The starting design was a 113-residue nanobody whose three CDR loops lay against the helices of a plant invertase/pectin methylesterase inhibitor, with some framework contact alongside. All structures and binding outcomes described here were computed, not measured.

Target sequence: MKGRLLKLSLMVLMNLVLYMASTAESTITKGSNQNSINFIKSSCRATRYPDVCVQTLLGYANMINENEQKLAIVALTVSISRTQSSASFMKKFSKVKGIKPREYSAVQDCKANMDSSVDRLNKSVKELGLLGKAKGEDLVWHINNVQTWVSAALTDQNTCVDNFSSPHMDQNLKAAIGAKVVGVSQVTSNALALVNNFASKHR

Starting nanobody: EVQLVESGGGVVQPGGSLRLSCVASRINVRYQITAWYRQTPGNQRDWLATILAMDVTMYADSVKGRFTVSRDNAKNTVYLQMNSLRPEDTALYYCRDFIDDYWGQGTLVTVSS

Residues were numbered sequentially along each chain, without an antibody numbering scheme. In CDR1, Tyr31 and Ile33 met the target around Tyr60, Thr77, Ser81 and Gln84. CDR2 stretched from target Met63 and Lys70 across to Val125, and CDR3 placed Phe98 and Ile99 near target Tyr60 and Val78. Each mutant was built on and compared with the template, the best design up to that point.

The first mutant was M54Y+F98W. Met54 in CDR2 lay against target Asn122, Val125 and Lys126, and Phe98 against target Tyr60 and Met63. With both edits in place, predicted engagement was far worse than the template's. No reliable pose emerged; either larger ring could have crowded its site.

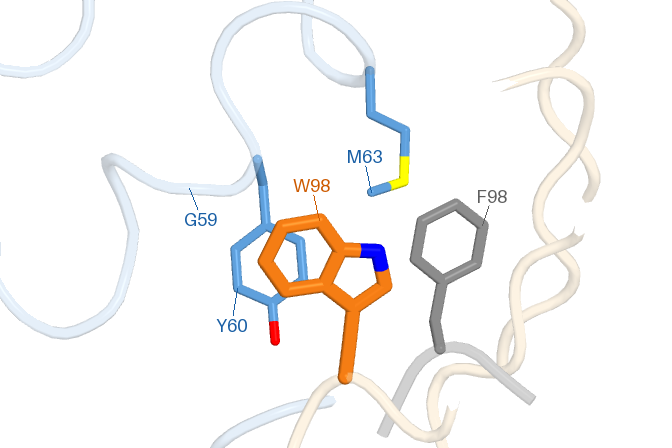
F98W near target Gly59, Tyr60 and Met63, with the old side chain gray, the new one orange and the target's residues blue. The close-ups each come from a single predicted structure, whose polar contacts are dashed; the text counts only contacts that most of the models share.

M58F replaced a CDR2 methionine that touched target Met63 and Lys70. It gave a predicted gain in affinity and became the template. The ring kept both contacts and also reached target Ile73 and Val74, probably covering this nonpolar patch more fully.

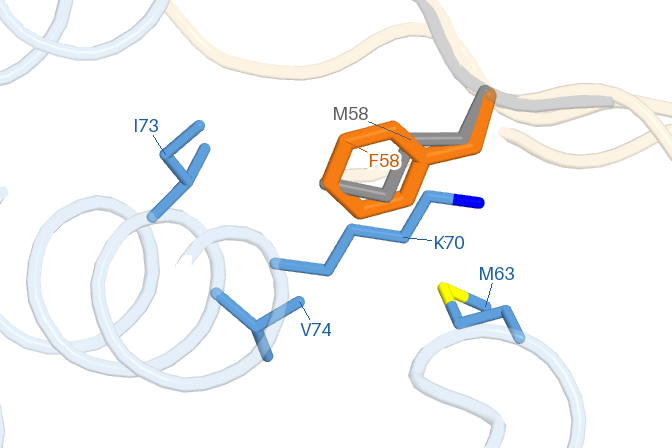
M58F with target Met63, Lys70, Ile73 and Val74, the old binder laid onto the new pose.

L52I+I99F changed Leu52, which rested on target Val74 and Thr77, and Ile99, which rested on target Val78 and Ser81. Modelled affinity fell sharply relative to the template, and the binder could not be placed with confidence. Altered branching at 52 or added bulk at 99 may have spoiled the fit.

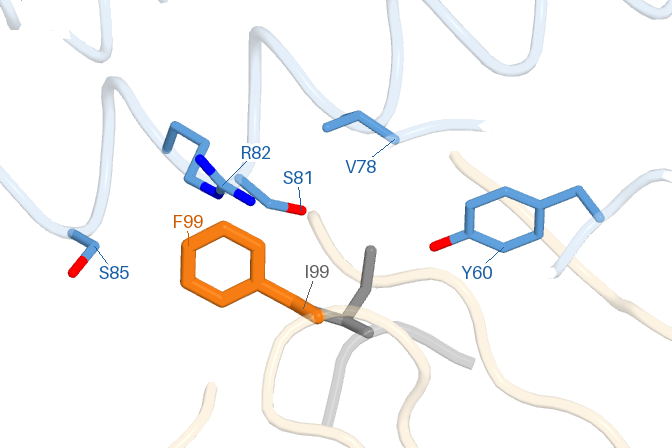
I99F among target Tyr60, Val78, Ser81, Arg82 and Ser85.

F58I exchanged the ring lying across target Met63, Lys70, Ile73 and Val74 for a branched side chain. The mutant was predicted to engage the target less well than the template. The pose moved and Ile58 retained only Lys70, suggesting that the site needed reach as well as hydrophobicity.

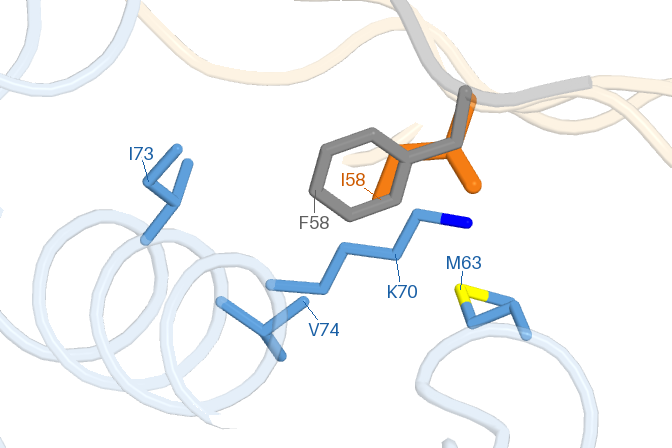
F58I beside target Met63, Lys70, Ile73 and Val74.

F98P put proline in place of the CDR3 ring that contacted target Tyr60 and Met63. The result was a large predicted loss of affinity, with no dependable pose. Proline offers little packing surface and restricts the backbone, and either might have unsettled the loop.

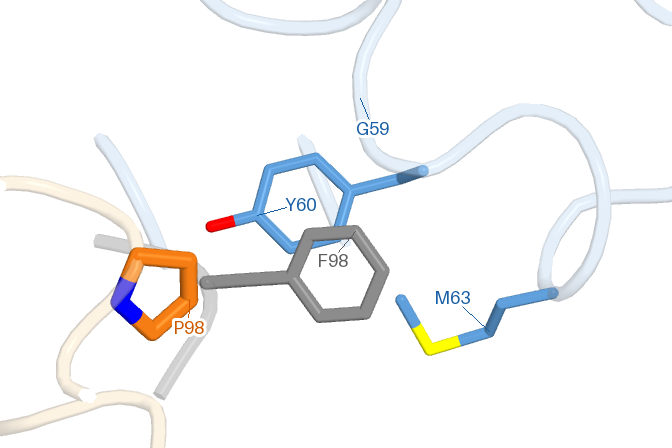
F98P near target Gly59, Tyr60 and Met63.

M54K introduced a positive charge where methionine met target Asn122, Val125 and Lys126. Computed affinity dropped far below the template's, and no convincing complex formed. A charged tip plausibly suited neither the nonpolar Val125 nor the like-charged Lys126.

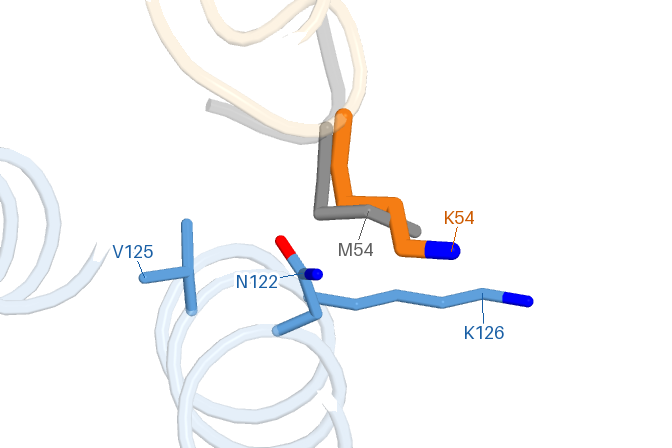
M54K beside target Asn122, Val125 and Lys126.

L52T+A53M altered neighbours in CDR2: Leu52 touched target Val74 and Thr77, while Ala53 in this template touched target Thr77 and Val125. Predicted engagement was much poorer, and the pose was uncertain. Threonine may have given up nonpolar contact, or methionine may have overfilled the space between helices.

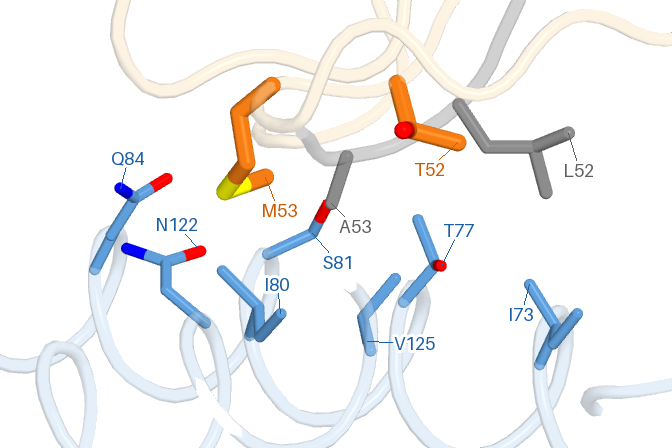
L52T+A53M with target Ile73, Thr77, Ile80, Ser81, Asn122 and Val125.

M54F placed an aromatic ring at the position facing target Asn122, Val125 and Lys126. It brought a large predicted loss of affinity and no trustworthy pose. Hydrophobicity alone thus seemed insufficient, and methionine's slender, flexible shape probably mattered.

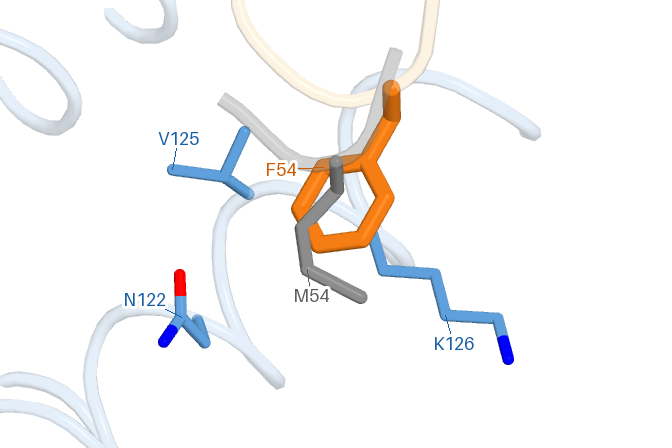
M54F against target Asn122, Val125 and Lys126.

Q32L+I33L changed CDR1, where Gln32 only grazed target Ser81 and Ile33 sat against target Tyr60 and Thr77. Expected affinity decreased steeply relative to the template, with no settled placement. Lost polarity at 32 and changed branching at 33 were both possible causes.

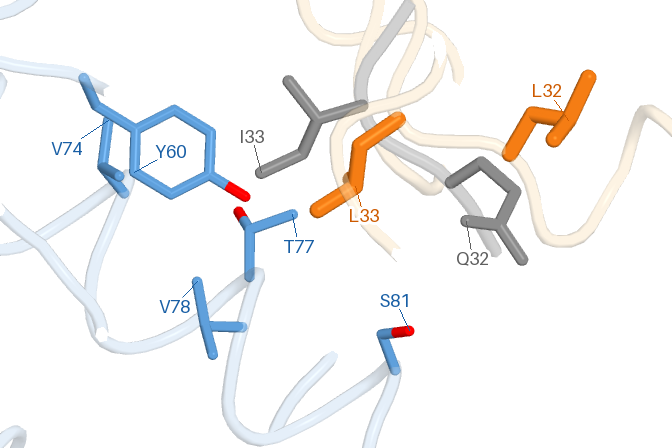
Q32L+I33L near target Tyr60, Val74, Thr77, Val78 and Ser81.

Q32R gave a longer, charged side chain to the position that grazed target Ser81. With it, the target was predicted to be engaged far better, and this mutant became the template. The pose shifted, yet Arg32 only brushed target Thr77 and Ser81, so its contacts did not explain the gain.

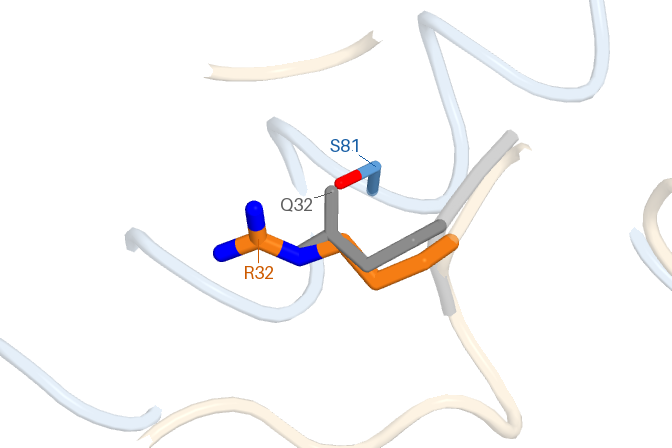
Q32R near target Ser81.

M54N substituted a short amide for the methionine on target Asn122, Val125 and Lys126. A large loss of affinity was predicted, and no credible pose was found. Asparagine was probably too short and polar to cover Val125, in keeping with a need for both length and nonpolar character.

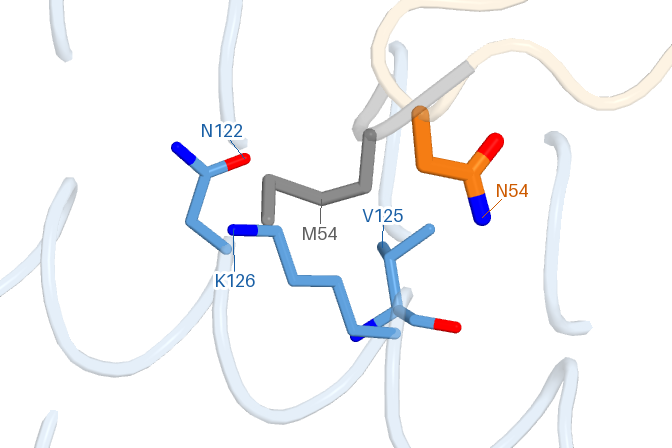
M54N beside target Asn122, Val125 and Lys126.

F58M+F98V removed the ring on target Met63, Lys70, Ile73 and Val74 together with the ring on target Tyr60 and Met63. Modelled affinity decreased relative to the template. In a shifted pose, Val98 kept its partners, but Met58 lost Met63, and binder Ile99 left target Val78 and Ser81. New contacts, from binder Tyr31 to target Val118 and Leu52 to target Ile73, and a hydrogen bond from Arg32 to target Ser81, apparently did not compensate.

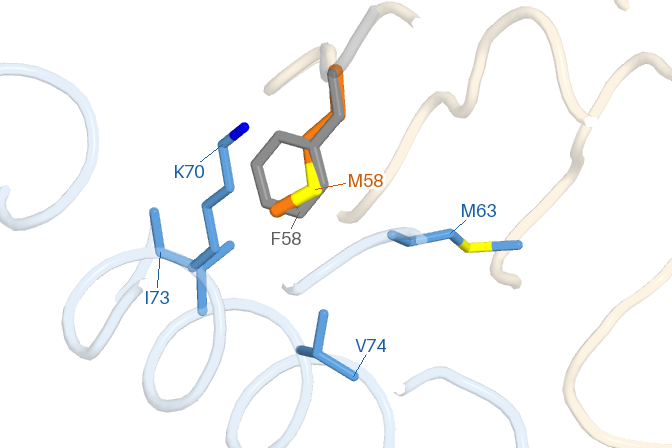
F58M with target Met63, Lys70, Ile73 and Val74.

L52M+A53L lengthened the residue on target Val74 and Thr77 and enlarged the one on target Thr77 and Val125. Predicted engagement was far weaker than the template's. The binder moved: Met52 added target Tyr60, Leu53 switched to target Ile80 and Ser81, and binder Val56 and Phe58 both lost target Ile73. Although binder Ile33 gained target Val78 and Trp47 gained target Asn62, the extra bulk seemed to have pushed CDR2 out of register.

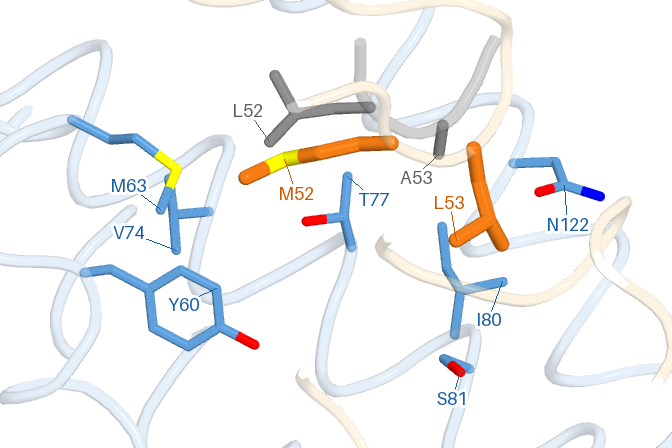
L52M+A53L among target Tyr60, Val74, Thr77, Ile80 and Ser81.

I33Q+F98I changed Ile33, on target Tyr60 and Thr77, and Phe98, on target Tyr60 and Met63. The pair gave a large predicted affinity loss. Gln33 kept its packing and hydrogen-bonded to Thr77, including its backbone, but Ile98 lost Met63, and the shifted pose took binder Ala53 from target Val125 to Ile80. The new hydrogen bonds may not have repaid the cost of burying an amide and losing nonpolar contact.

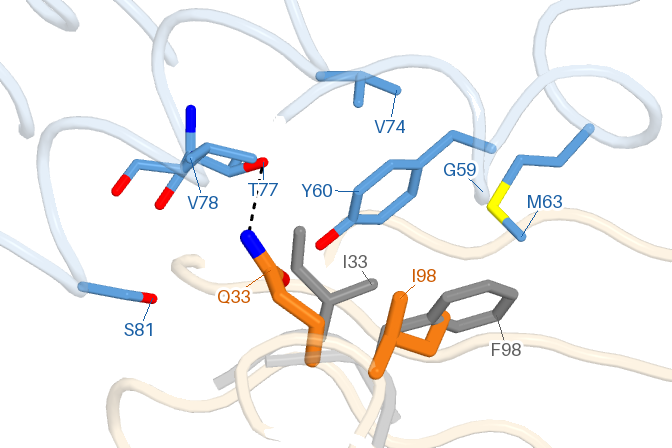
I33Q+F98I with target Tyr60, Met63, Val74, Thr77 and Ser81.

Y31A truncated a residue whose ring lay on target Gln84 and whose backbone hydrogen-bonded to target Ser81. Computed affinity was greatly reduced. Ala31 merely skimmed target Thr77, Ile80, Ser81 and Gln84, the pose changed, and binder Ala53 lost target Val125. The backbone bond also disappeared, suggesting that the ring had held the loop in position.

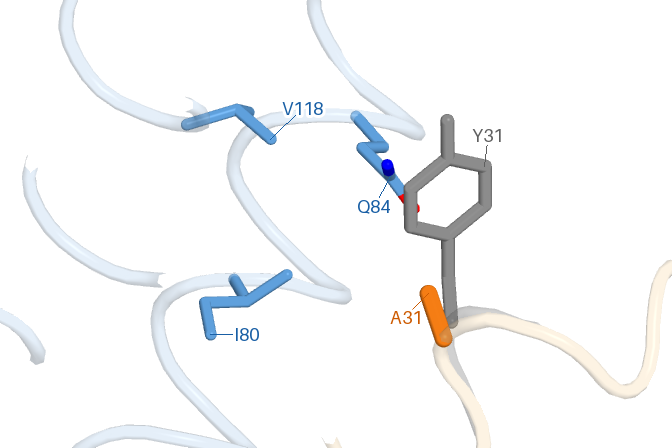
Y31A near target Ile80, Gln84 and Val118.

Y31F+F98M removed the hydroxyl from the residue at target Ser81 and Gln84 and put a flexible chain where the ring met target Tyr60 and Met63. Predicted engagement was far better, and the mutant became the template. Phe31 preserved tyrosine's contacts, Met98 kept both partners and added a backbone hydrogen bond to Tyr60, and framework Gln44 reached target Ile28. Methionine may have let CDR3 settle closer, or the hydroxyl may have been costly to bury; neither edit was tested alone.

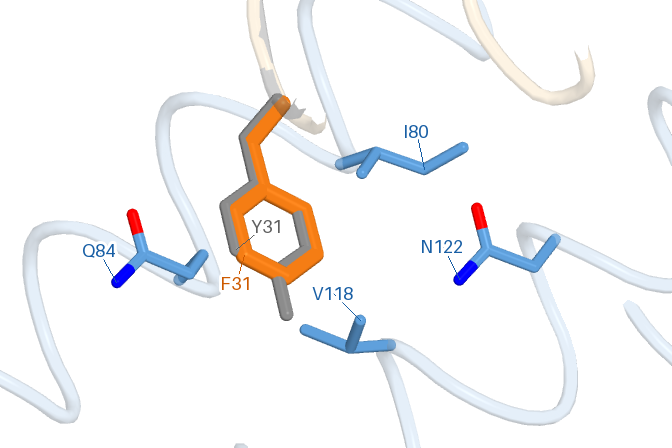
Y31F with target Ile80, Gln84, Val118 and Asn122.

D100I replaced a CDR3 aspartate that had no persistent contact with the target. Predicted affinity was about level with the template, which was retained. Ile100 likewise made no lasting contact, probably explaining the indifference, although framework Arg45 lost a backbone hydrogen bond to target Ile28.

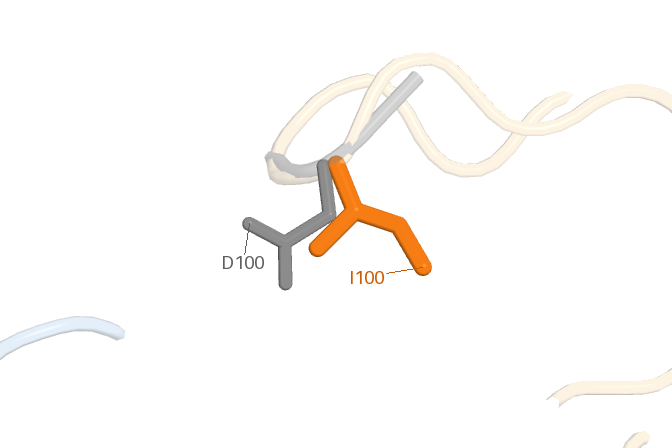
D100I, with the old binder laid onto the new pose and no target residue close enough to be drawn.

T50Q lengthened a CDR2 residue that touched target Met63. Modelled affinity fell far below the template's. Gln50 still touched Met63, but framework Tyr37 lost target Thr29, and Gln44 lost target Ile28 and Thr29. The larger amide may have disturbed the framework's seating on that loop.

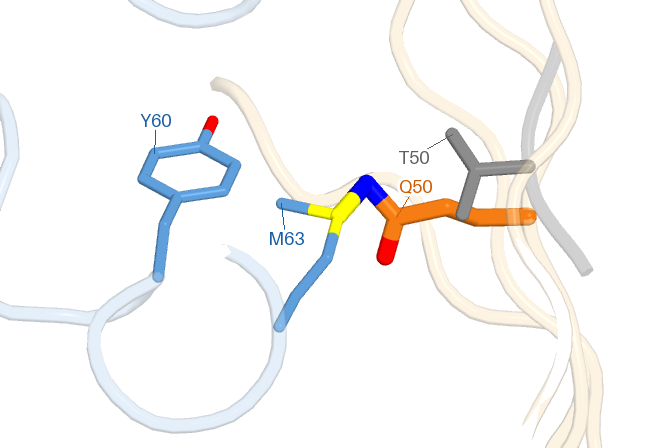
T50Q near target Tyr60 and Met63.

The best design overall therefore carried Y31F+Q32R+M58F+F98M. It was predicted to bind far better than the starting nanobody, with a confidently modelled interface.

Final nanobody: EVQLVESGGGVVQPGGSLRLSCVASRINVRFRITAWYRQTPGNQRDWLATILAMDVTFYADSVKGRFTVSRDNAKNTVYLQMNSLRPEDTALYYCRDMIDDYWGQGTLVTVSS

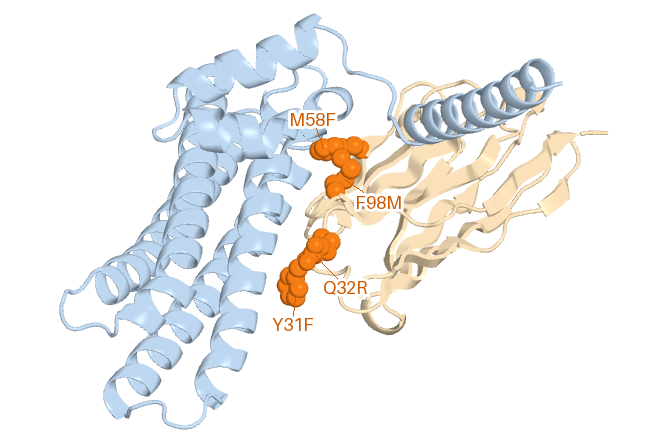
The whole final complex, with the target pale blue, the binder pale orange and the side chains that differ from the start as orange spheres.

The predictions favored a closely fitted, largely nonpolar surface against the target's helices. On the binder, this meant phenylalanine at 58 spanning target Met63, Lys70, Ile73 and Val74, methionine at 54 against target Val125, and a ring at 31 on target Gln84. Phe31 was favored together with Met98, which lay on target Tyr60 and Met63, and Arg32 was favored for reasons its contacts left unclear. Ile33, Leu52, Ala53 and Ile99 seemed best retained, though they were only changed in paired edits. Framework Tyr37, Gln44, Arg45 and Trp103 completed the modelled interface on the target loop around Thr29, while position 100 tolerated isoleucine. The predictions disfavored aromatic, charged or short polar replacements at 54, smaller side chains at 58, alanine at 31, proline at 98 and glutamine in place of the compact Thr50.